The binder, a nanobody, covers a patch of a bacterial copper chaperone formed by two helices and their neighbouring loops. Small nonpolar side chains make up much of this surface, with charged and polar ones among them.

Target sequence: MEQIKMRINGMHCGKCVSSVETVLKAMPGVEVEKVEQGEAVIRRDPQAAPDEVIRDALAARGFDLVRSGG

Starting binder: QVQLVESGGGLVQAGGSLRLSCAASGYVSAIFFTGWYRQAPGKERELVAGIYSRSGRTYYADSVKGRFTISRDNAKNTVYLQMNSLKPEDTAVYYCAALDVTLLPESYWGQGTQVTVSS

The two are predicted to dock like this:
């Protein structure tokens, strides 16, 4: 597992923060450390949950993963 | 609505193999992850292996890496779990679950299939 920080567009309110947290917590290979407006910090298995997998899940709820990195 | 039907459980001696099947029917287009979970008596349910629908990326719990393999047949909407080198510790009810991102935290679950590994 590795820690990454993510910049996420569309996360402008508390409900949006909760929605992002719900998606991320449901993803196998992802552990959520912090979610706040515009940003999430997670630990993830890079083989199971690479950026494309996370981006797809967030996009399905209308959130755009802009940038990620350790 | 999505319905999940598991099959392939049974009794097997340690070192043996089983293949579980999870056939999905209904509106499967919104499913983003399908996984096998197991629950032994007195323990919490744990994710064993799963597969992401779009990418095909797989996840395995450390306890089963190298022994279990998940795969899928998209034409049949079926996900398989090949379980090799089975141990008594693998004894549990195995459940198939499908996650729809729009319904989280709720999921679709099968009825479960018993796997018993004797020494």
């Amino acid at each position: 597992m590795e820690q990454i920080k993510m910049r996420i567009n569309g996360m402008h309110c508390g409900k949006c923060v909760s929605s992002v947290e719900t998606v991320l917590k449901a993803m196998p290979g992802v552990e959520v450390e912090k979610v706040e407006q515009g940003e999430a910090v997670i630990r993830r298995d890079p083989q199971a949950a690479p950026d494309e997998v996370i981006r797809d899940a967030l996009a399905a709820r209308g959130f755009d993963l802009v940038r990620s990195g350790g | 609505q999505v319905q999940l039907v598991e099959s392939g459980g049974g009794l097997v001696q340690a070192g043996g193999s089983l293949r579980l099947s999870c056939a999905a029917s209904g509106y499967v287009s919104a499913i983003f992850f399908t996984g096998w979970y197991r629950q032994a008596p007195g323990k919490e349910r744990e994710l064993v292996a799963g597969i992401y629908s779009r990418s095909g990326r797989t996840y395995y719990a450390d306890s089963v890496k190298g022994r279990f393999t998940i795969s899928r047949d998209n034409a049949k909407n079926t996900v398989y779990l090949q379980m090799n080198s089975l141990k008594p510790e693998d004894t549990a009810v195995y459940y198939c679950a499908a996650l729809d991102v729009t319904l989280l935290p709720e999921s679709y679950w099968g009825q479960g299939t018993q796997v018993t590994v004797s020494s």

Numbering is sequential along each chain, not by an antibody scheme. The structures, and the effect of every edit on binding, come from computer prediction rather than measurement. Each mutant is made from the running best and compared with it.

If we make L103G in CDR3, do we lose affinity? No, we are predicted to gain it. The binder's Leu103 has no steady contact with the target, whereas Gly103 makes a backbone hydrogen bond to target Arg61. Glycine's flexibility may let the loop turn its backbone toward the arginine. Other contacts shift too: binder Phe32 settles against target Asp56, and binder Tyr52 hydrogen-bonds to the backbone of target Ala48. L103G is carried forward.

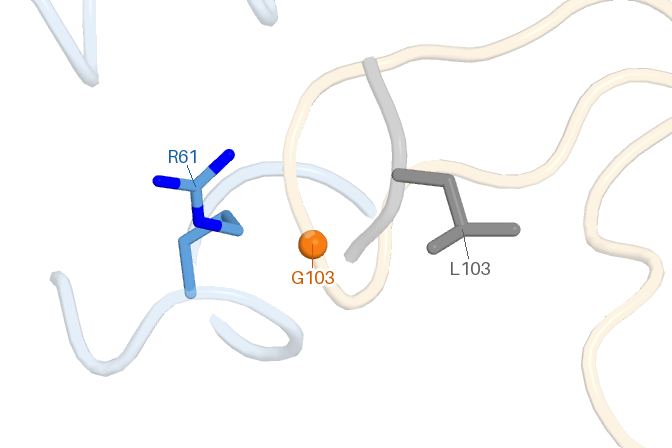
L103G beside target Arg61, with the old side chain in gray, the new residue in orange and the target in blue. These views use one predicted model apiece and draw its polar contacts as dashes; some don't hold up in repeat predictions, and the text doesn't count them.

Is the effect of G103W on affinity enhancing, neutral or detrimental? Strongly detrimental, the prediction says. Gly103 offers its backbone to target Arg61, but with tryptophan here the binder cannot be placed reliably on the target. A bulky, less flexible residue probably disfavors the loop shape that makes this bond.

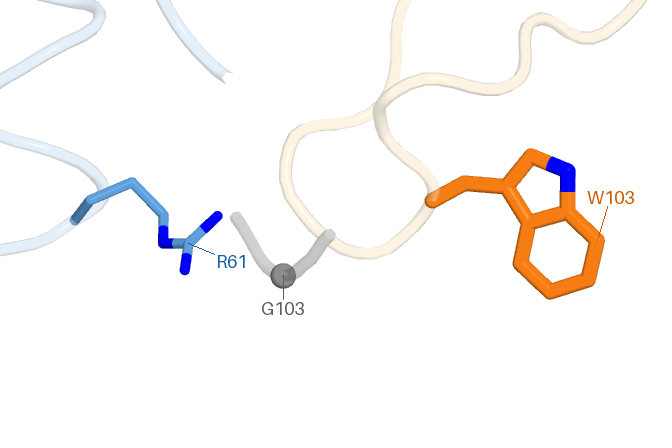
G103W laid onto the earlier design's pose, with target Arg61.

Which word fits F33W in CDR1: beneficial, detrimental or neutral? Detrimental, with a large predicted loss of binding. Both rings rest on target Pro28, whose own ring is a natural partner for aromatic side chains. In the mutant, binder Phe32 gains contact with target Val53 while binder Pro105 leaves target Ala26, so the larger ring may disturb how the neighbouring loops sit.

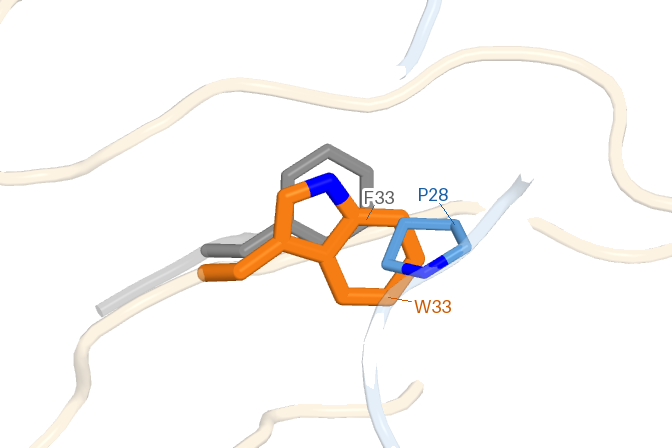
F33W with target Pro28.

Is R57A in CDR2 worth making? Probably not; binding is predicted to fall sharply. Alanine touches target Pro50, as arginine does, but the surroundings rearrange. Binder Tyr52 moves its hydrogen bond from the backbone of target Ala48 to that of Pro28, and binder Tyr59 and Lys65 both let go of target Gln47. The long arginine may help hold CDR2 in register with this target loop.

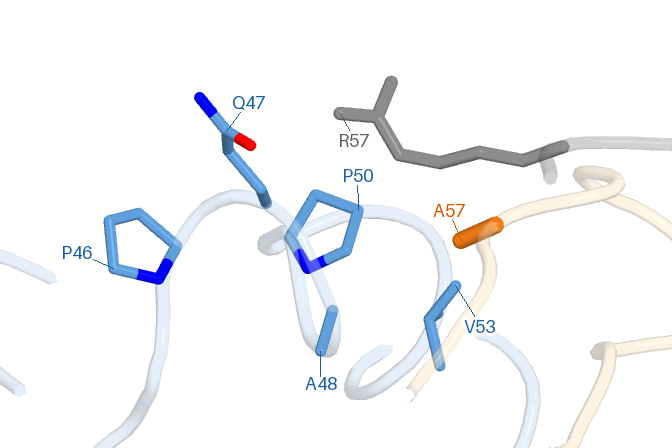
R57A with target Pro46, Gln47, Ala48, Pro50 and Val53.

Consider T34I in CDR1. Does it raise, lower or preserve binding? It lowers predicted binding. Neither threonine nor isoleucine keeps in touch with the target, although the hydrogen bond from binder Lys65 to target Gln47 disappears. The contacts at position 34 do not explain the result.

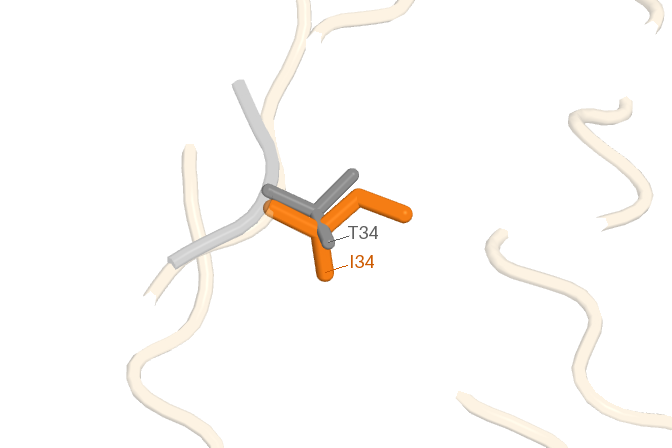
T34I, with no target residue close enough to be drawn.

With G103E, does the binder become less sticky toward the target? Yes, it is predicted to be far less sticky. Glutamate might seem a good match for target Arg61, but it finds no lasting partner, and glycine's backbone bond to that arginine is gone. Binder Leu99 and Pro105 also lose their packing against target Ala26 and Val23, respectively. Leucine, tryptophan and glutamate all trail glycine, which suggests that backbone freedom is what matters here.

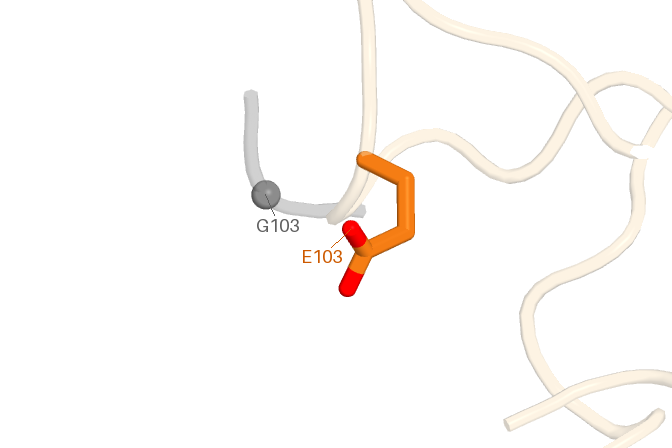
G103E, with the old binder laid onto the new pose and no target residue near enough to be drawn.

If we make F33Y, do we lose affinity? Yes, predicted affinity falls steeply. The edit adds only a hydroxyl to the ring that lies on target Pro28, yet no dependable bound arrangement emerges. The site may lack the room, or the hydrogen-bonding partner, that this group needs.

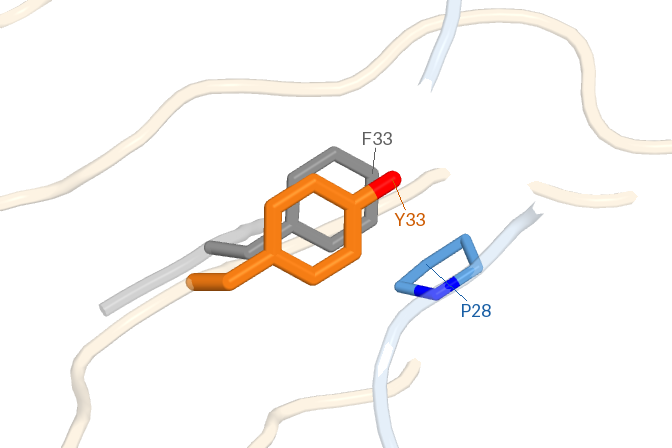
F33Y with target Pro28.

How would you classify R54K in CDR2: enhancing, neutral or detrimental? Enhancing, as computed affinity rises. Binder Arg54 only grazes target Asp56 in the running best, while Lys54 lies against it and forms a salt bridge. Both residues are positive, so the gain probably comes from fit, with lysine's shorter reach and compact tip suiting the position of the carboxylate. R54K is kept, and the running best now carries L103G+R54K.

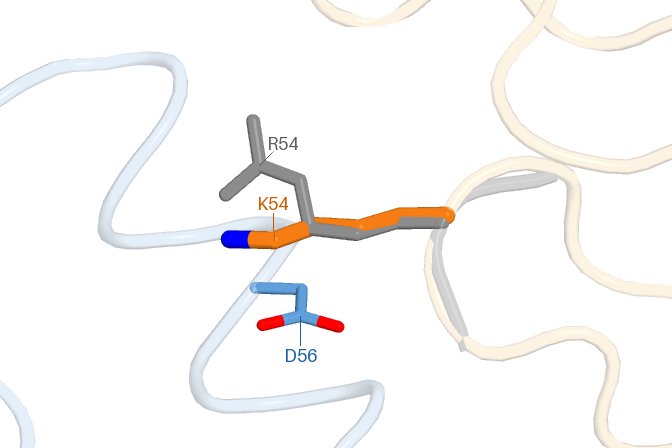
R54K with target Asp56.

Would you call Y52Q in CDR2 beneficial, detrimental or neutral? Detrimental, by a wide margin in the prediction. Binder Tyr52 leans on target Val53 and hydrogen-bonds to the backbone of target Ala48. With glutamine, the binder's placement becomes uncertain. Glutamine can form hydrogen bonds, but it presumably lacks the reach and broad ring needed to do both jobs.

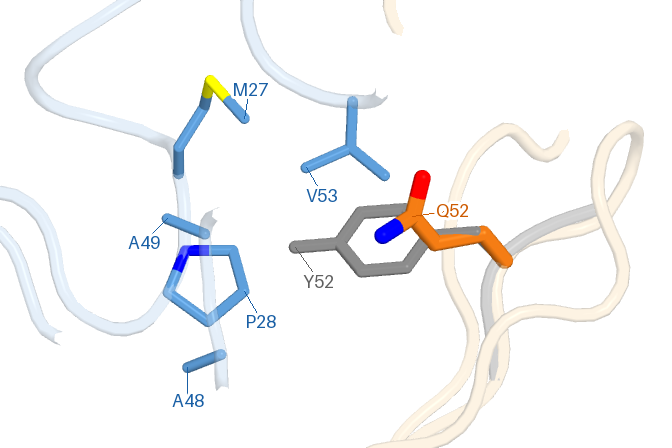
Y52Q laid onto the earlier design's pose, with target Met27, Pro28, Ala48, Ala49 and Val53.

What about Y59I, also in CDR2: is it worth it? Probably not; binding is expected to fall. Tyr59 lies along target Gln47 and Ala48. Isoleucine keeps Ala48 but trades Gln47 for Pro28, and binder Arg57 loses a salt bridge with target Glu52. A flat ring may cover this loop better than a short, branched side chain.

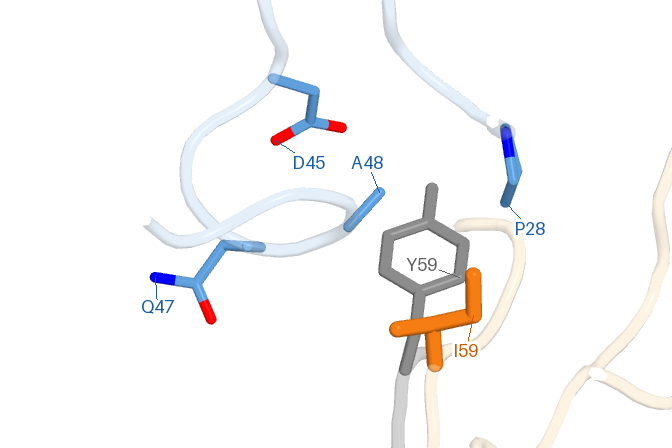
Y59I with target Pro28, Asp45, Gln47 and Ala48.

Consider Y52G. Is binding raised, lowered or preserved? It is predicted to be greatly lowered. Glycine removes both the ring that meets target Val53 and the hydroxyl that can reach target Ala48, and the mutant yields no trustworthy model of the complex. The edit probably leaves a gap in the interface.

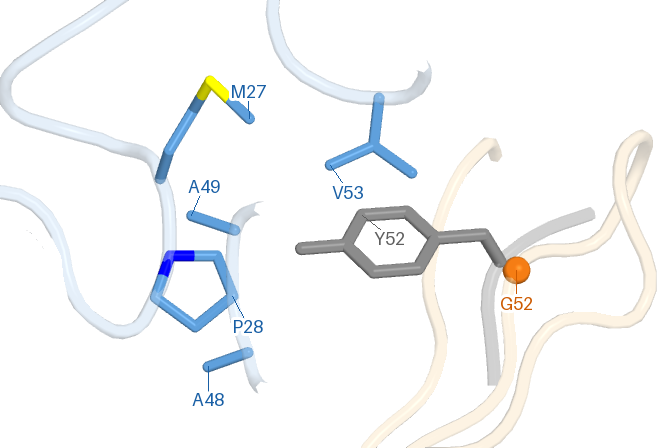
Y52G laid onto the earlier design's pose, with target Met27, Pro28, Ala48, Ala49 and Val53.

Does Y52I make the binder less sticky? Yes, much less, according to the prediction. Isoleucine could in principle offer target Val53 a nonpolar surface, but its side chain cannot replace tyrosine's hydrogen bond to target Ala48. Again the binder finds no settled position. Together, the substitutions here suggest that neither polarity nor greasiness alone can stand in for tyrosine.

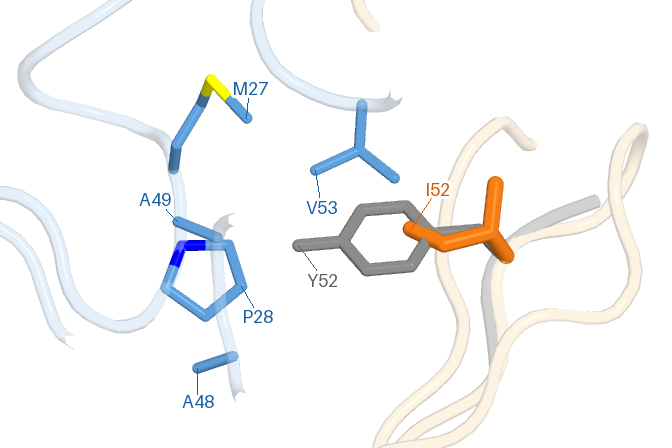
Y52I laid onto the earlier design's pose, with target Met27, Pro28, Ala48, Ala49 and Val53.

If we make P105R in CDR3, does it cost affinity? Yes, computed affinity drops a long way. Binder Pro105 nestles against Thr22, Val23 and Ala26 on a target helix, while the arginine mutant cannot be positioned with any certainty. A compact, rigid ring likely suits this mostly nonpolar spot better than a long, charged chain, and it may also brace the loop.

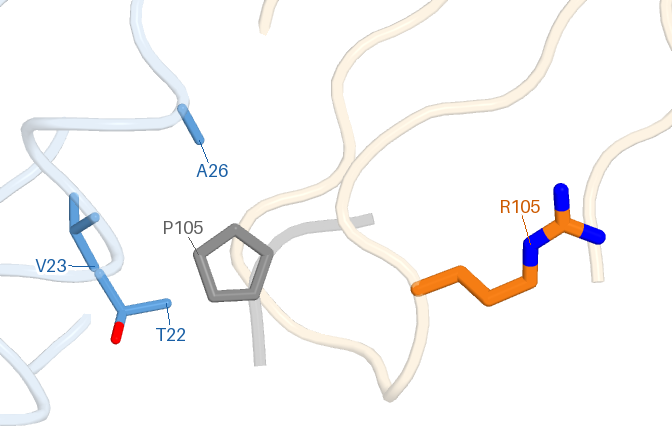
P105R laid onto the earlier design's pose, with target Thr22, Val23 and Ala26.

Is T102F in CDR3 enhancing, neutral or detrimental? Neutral; predicted affinity is about the same. Threonine only brushes target Ala60 and Arg61, whereas phenylalanine packs against Ala60. Binder Val101 gains contact with target Ala57 and Ala60 and a backbone bond to Arg61. However, binder Gly103 loses its own bond to that arginine, and binder Pro105 lifts off target Thr22 and Val23. The gains and losses appear to cancel, and Thr102 stays.

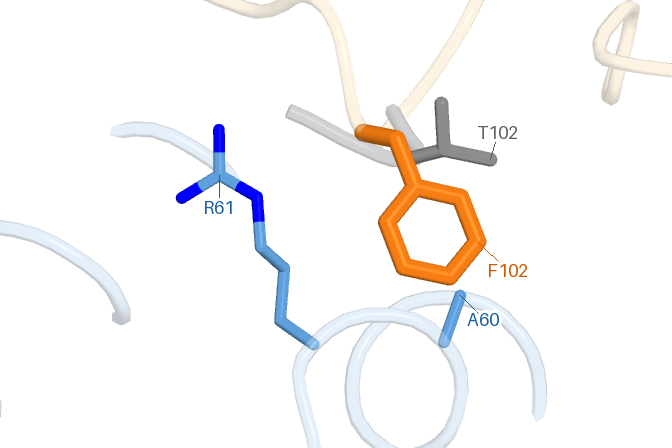
T102F with target Ala60 and Arg61.

Which best describes V101I in CDR3: beneficial, detrimental or neutral? Beneficial, with stronger binding predicted. Valine hardly reaches target Ala57, Ala60 and Arg61. Isoleucine, larger by one carbon, packs against target Val23, Ala57 and Ala60, and its backbone hydrogen-bonds to Arg61. The added length seems to fill a nonpolar space between the two helices. V101I joins the running best.

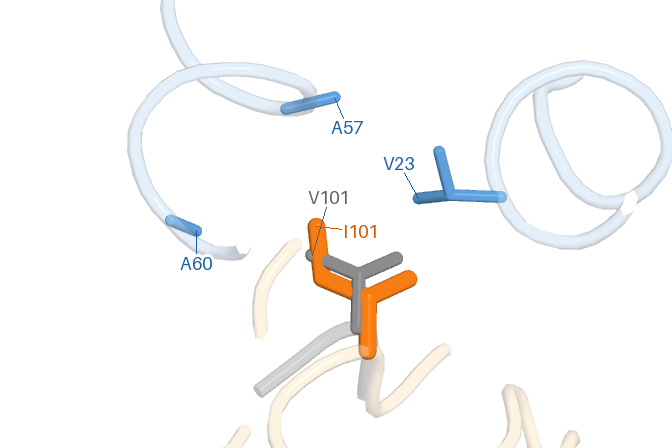
V101I with target Val23, Ala57 and Ala60.

Is F33L worth trying? Probably not; a large fall in binding is predicted. Leucine still touches target Pro28, so the contacts alone do not account for the loss. Since tryptophan and tyrosine also fare poorly, the site may need a flat ring of just phenylalanine's size.

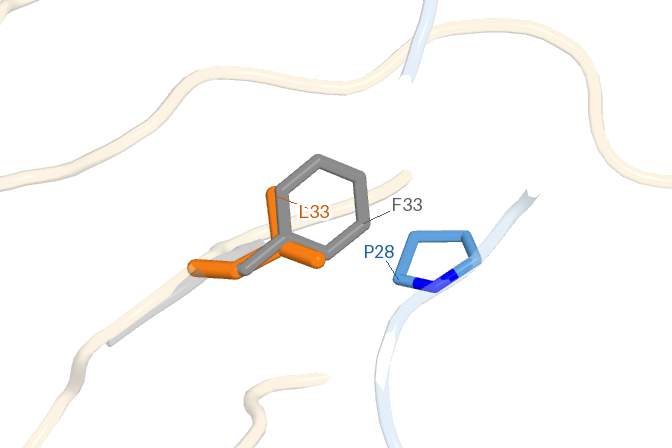
F33L with target Pro28.

The best design overall carries L103G+R54K+V101I. It is predicted to bind far better than the starting binder, and its interface is modelled with confidence.

Final binder: QVQLVESGGGLVQAGGSLRLSCAASGYVSAIFFTGWYRQAPGKERELVAGIYSKSGRTYYADSVKGRFTISRDNAKNTVYLQMNSLKPEDTAVYYCAALDITGLPESYWGQGTQVTVSS

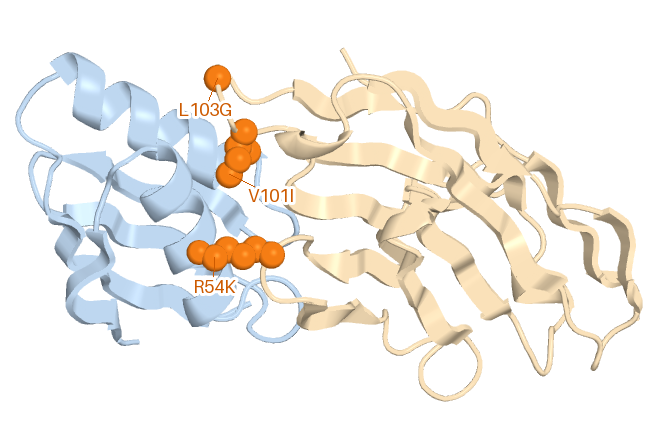
The whole final complex, with the target in pale blue, the binder in pale orange and the side chains that differ from the start as orange spheres.

Against the target's helices, the predictions favor a closely fitting, largely nonpolar CDR3. Binder Ile101 spans target Val23, Ala57 and Ala60, while binder Pro105 rests on target Thr22 and Ala26. Target Arg61 is met by the binder's backbone at positions 101 and 103. Glycine is preferred at 103, and extra bulk at 102 brings no net gain.

Over the target's loops, the predictions favor particular aromatic rings on the binder: Phe33 on target Pro28, Tyr52 reaching across target Val53 to the backbone of Ala48, and Tyr59 along target Gln47 and Ala48. The acidic residues call for positive partners, with binder Lys54 facing target Asp56 and binder Arg57 facing target Glu52.

The binder edits to avoid, on these predictions, are bulky or acidic residues at 103, a long charged chain at 105, trimming Arg57 to alanine, and isoleucine at 34, even though that position has no steady target contact. The rings at 33, 52 and 59 are best left alone, and at 33 even a close chemical relative is expected to weaken binding greatly.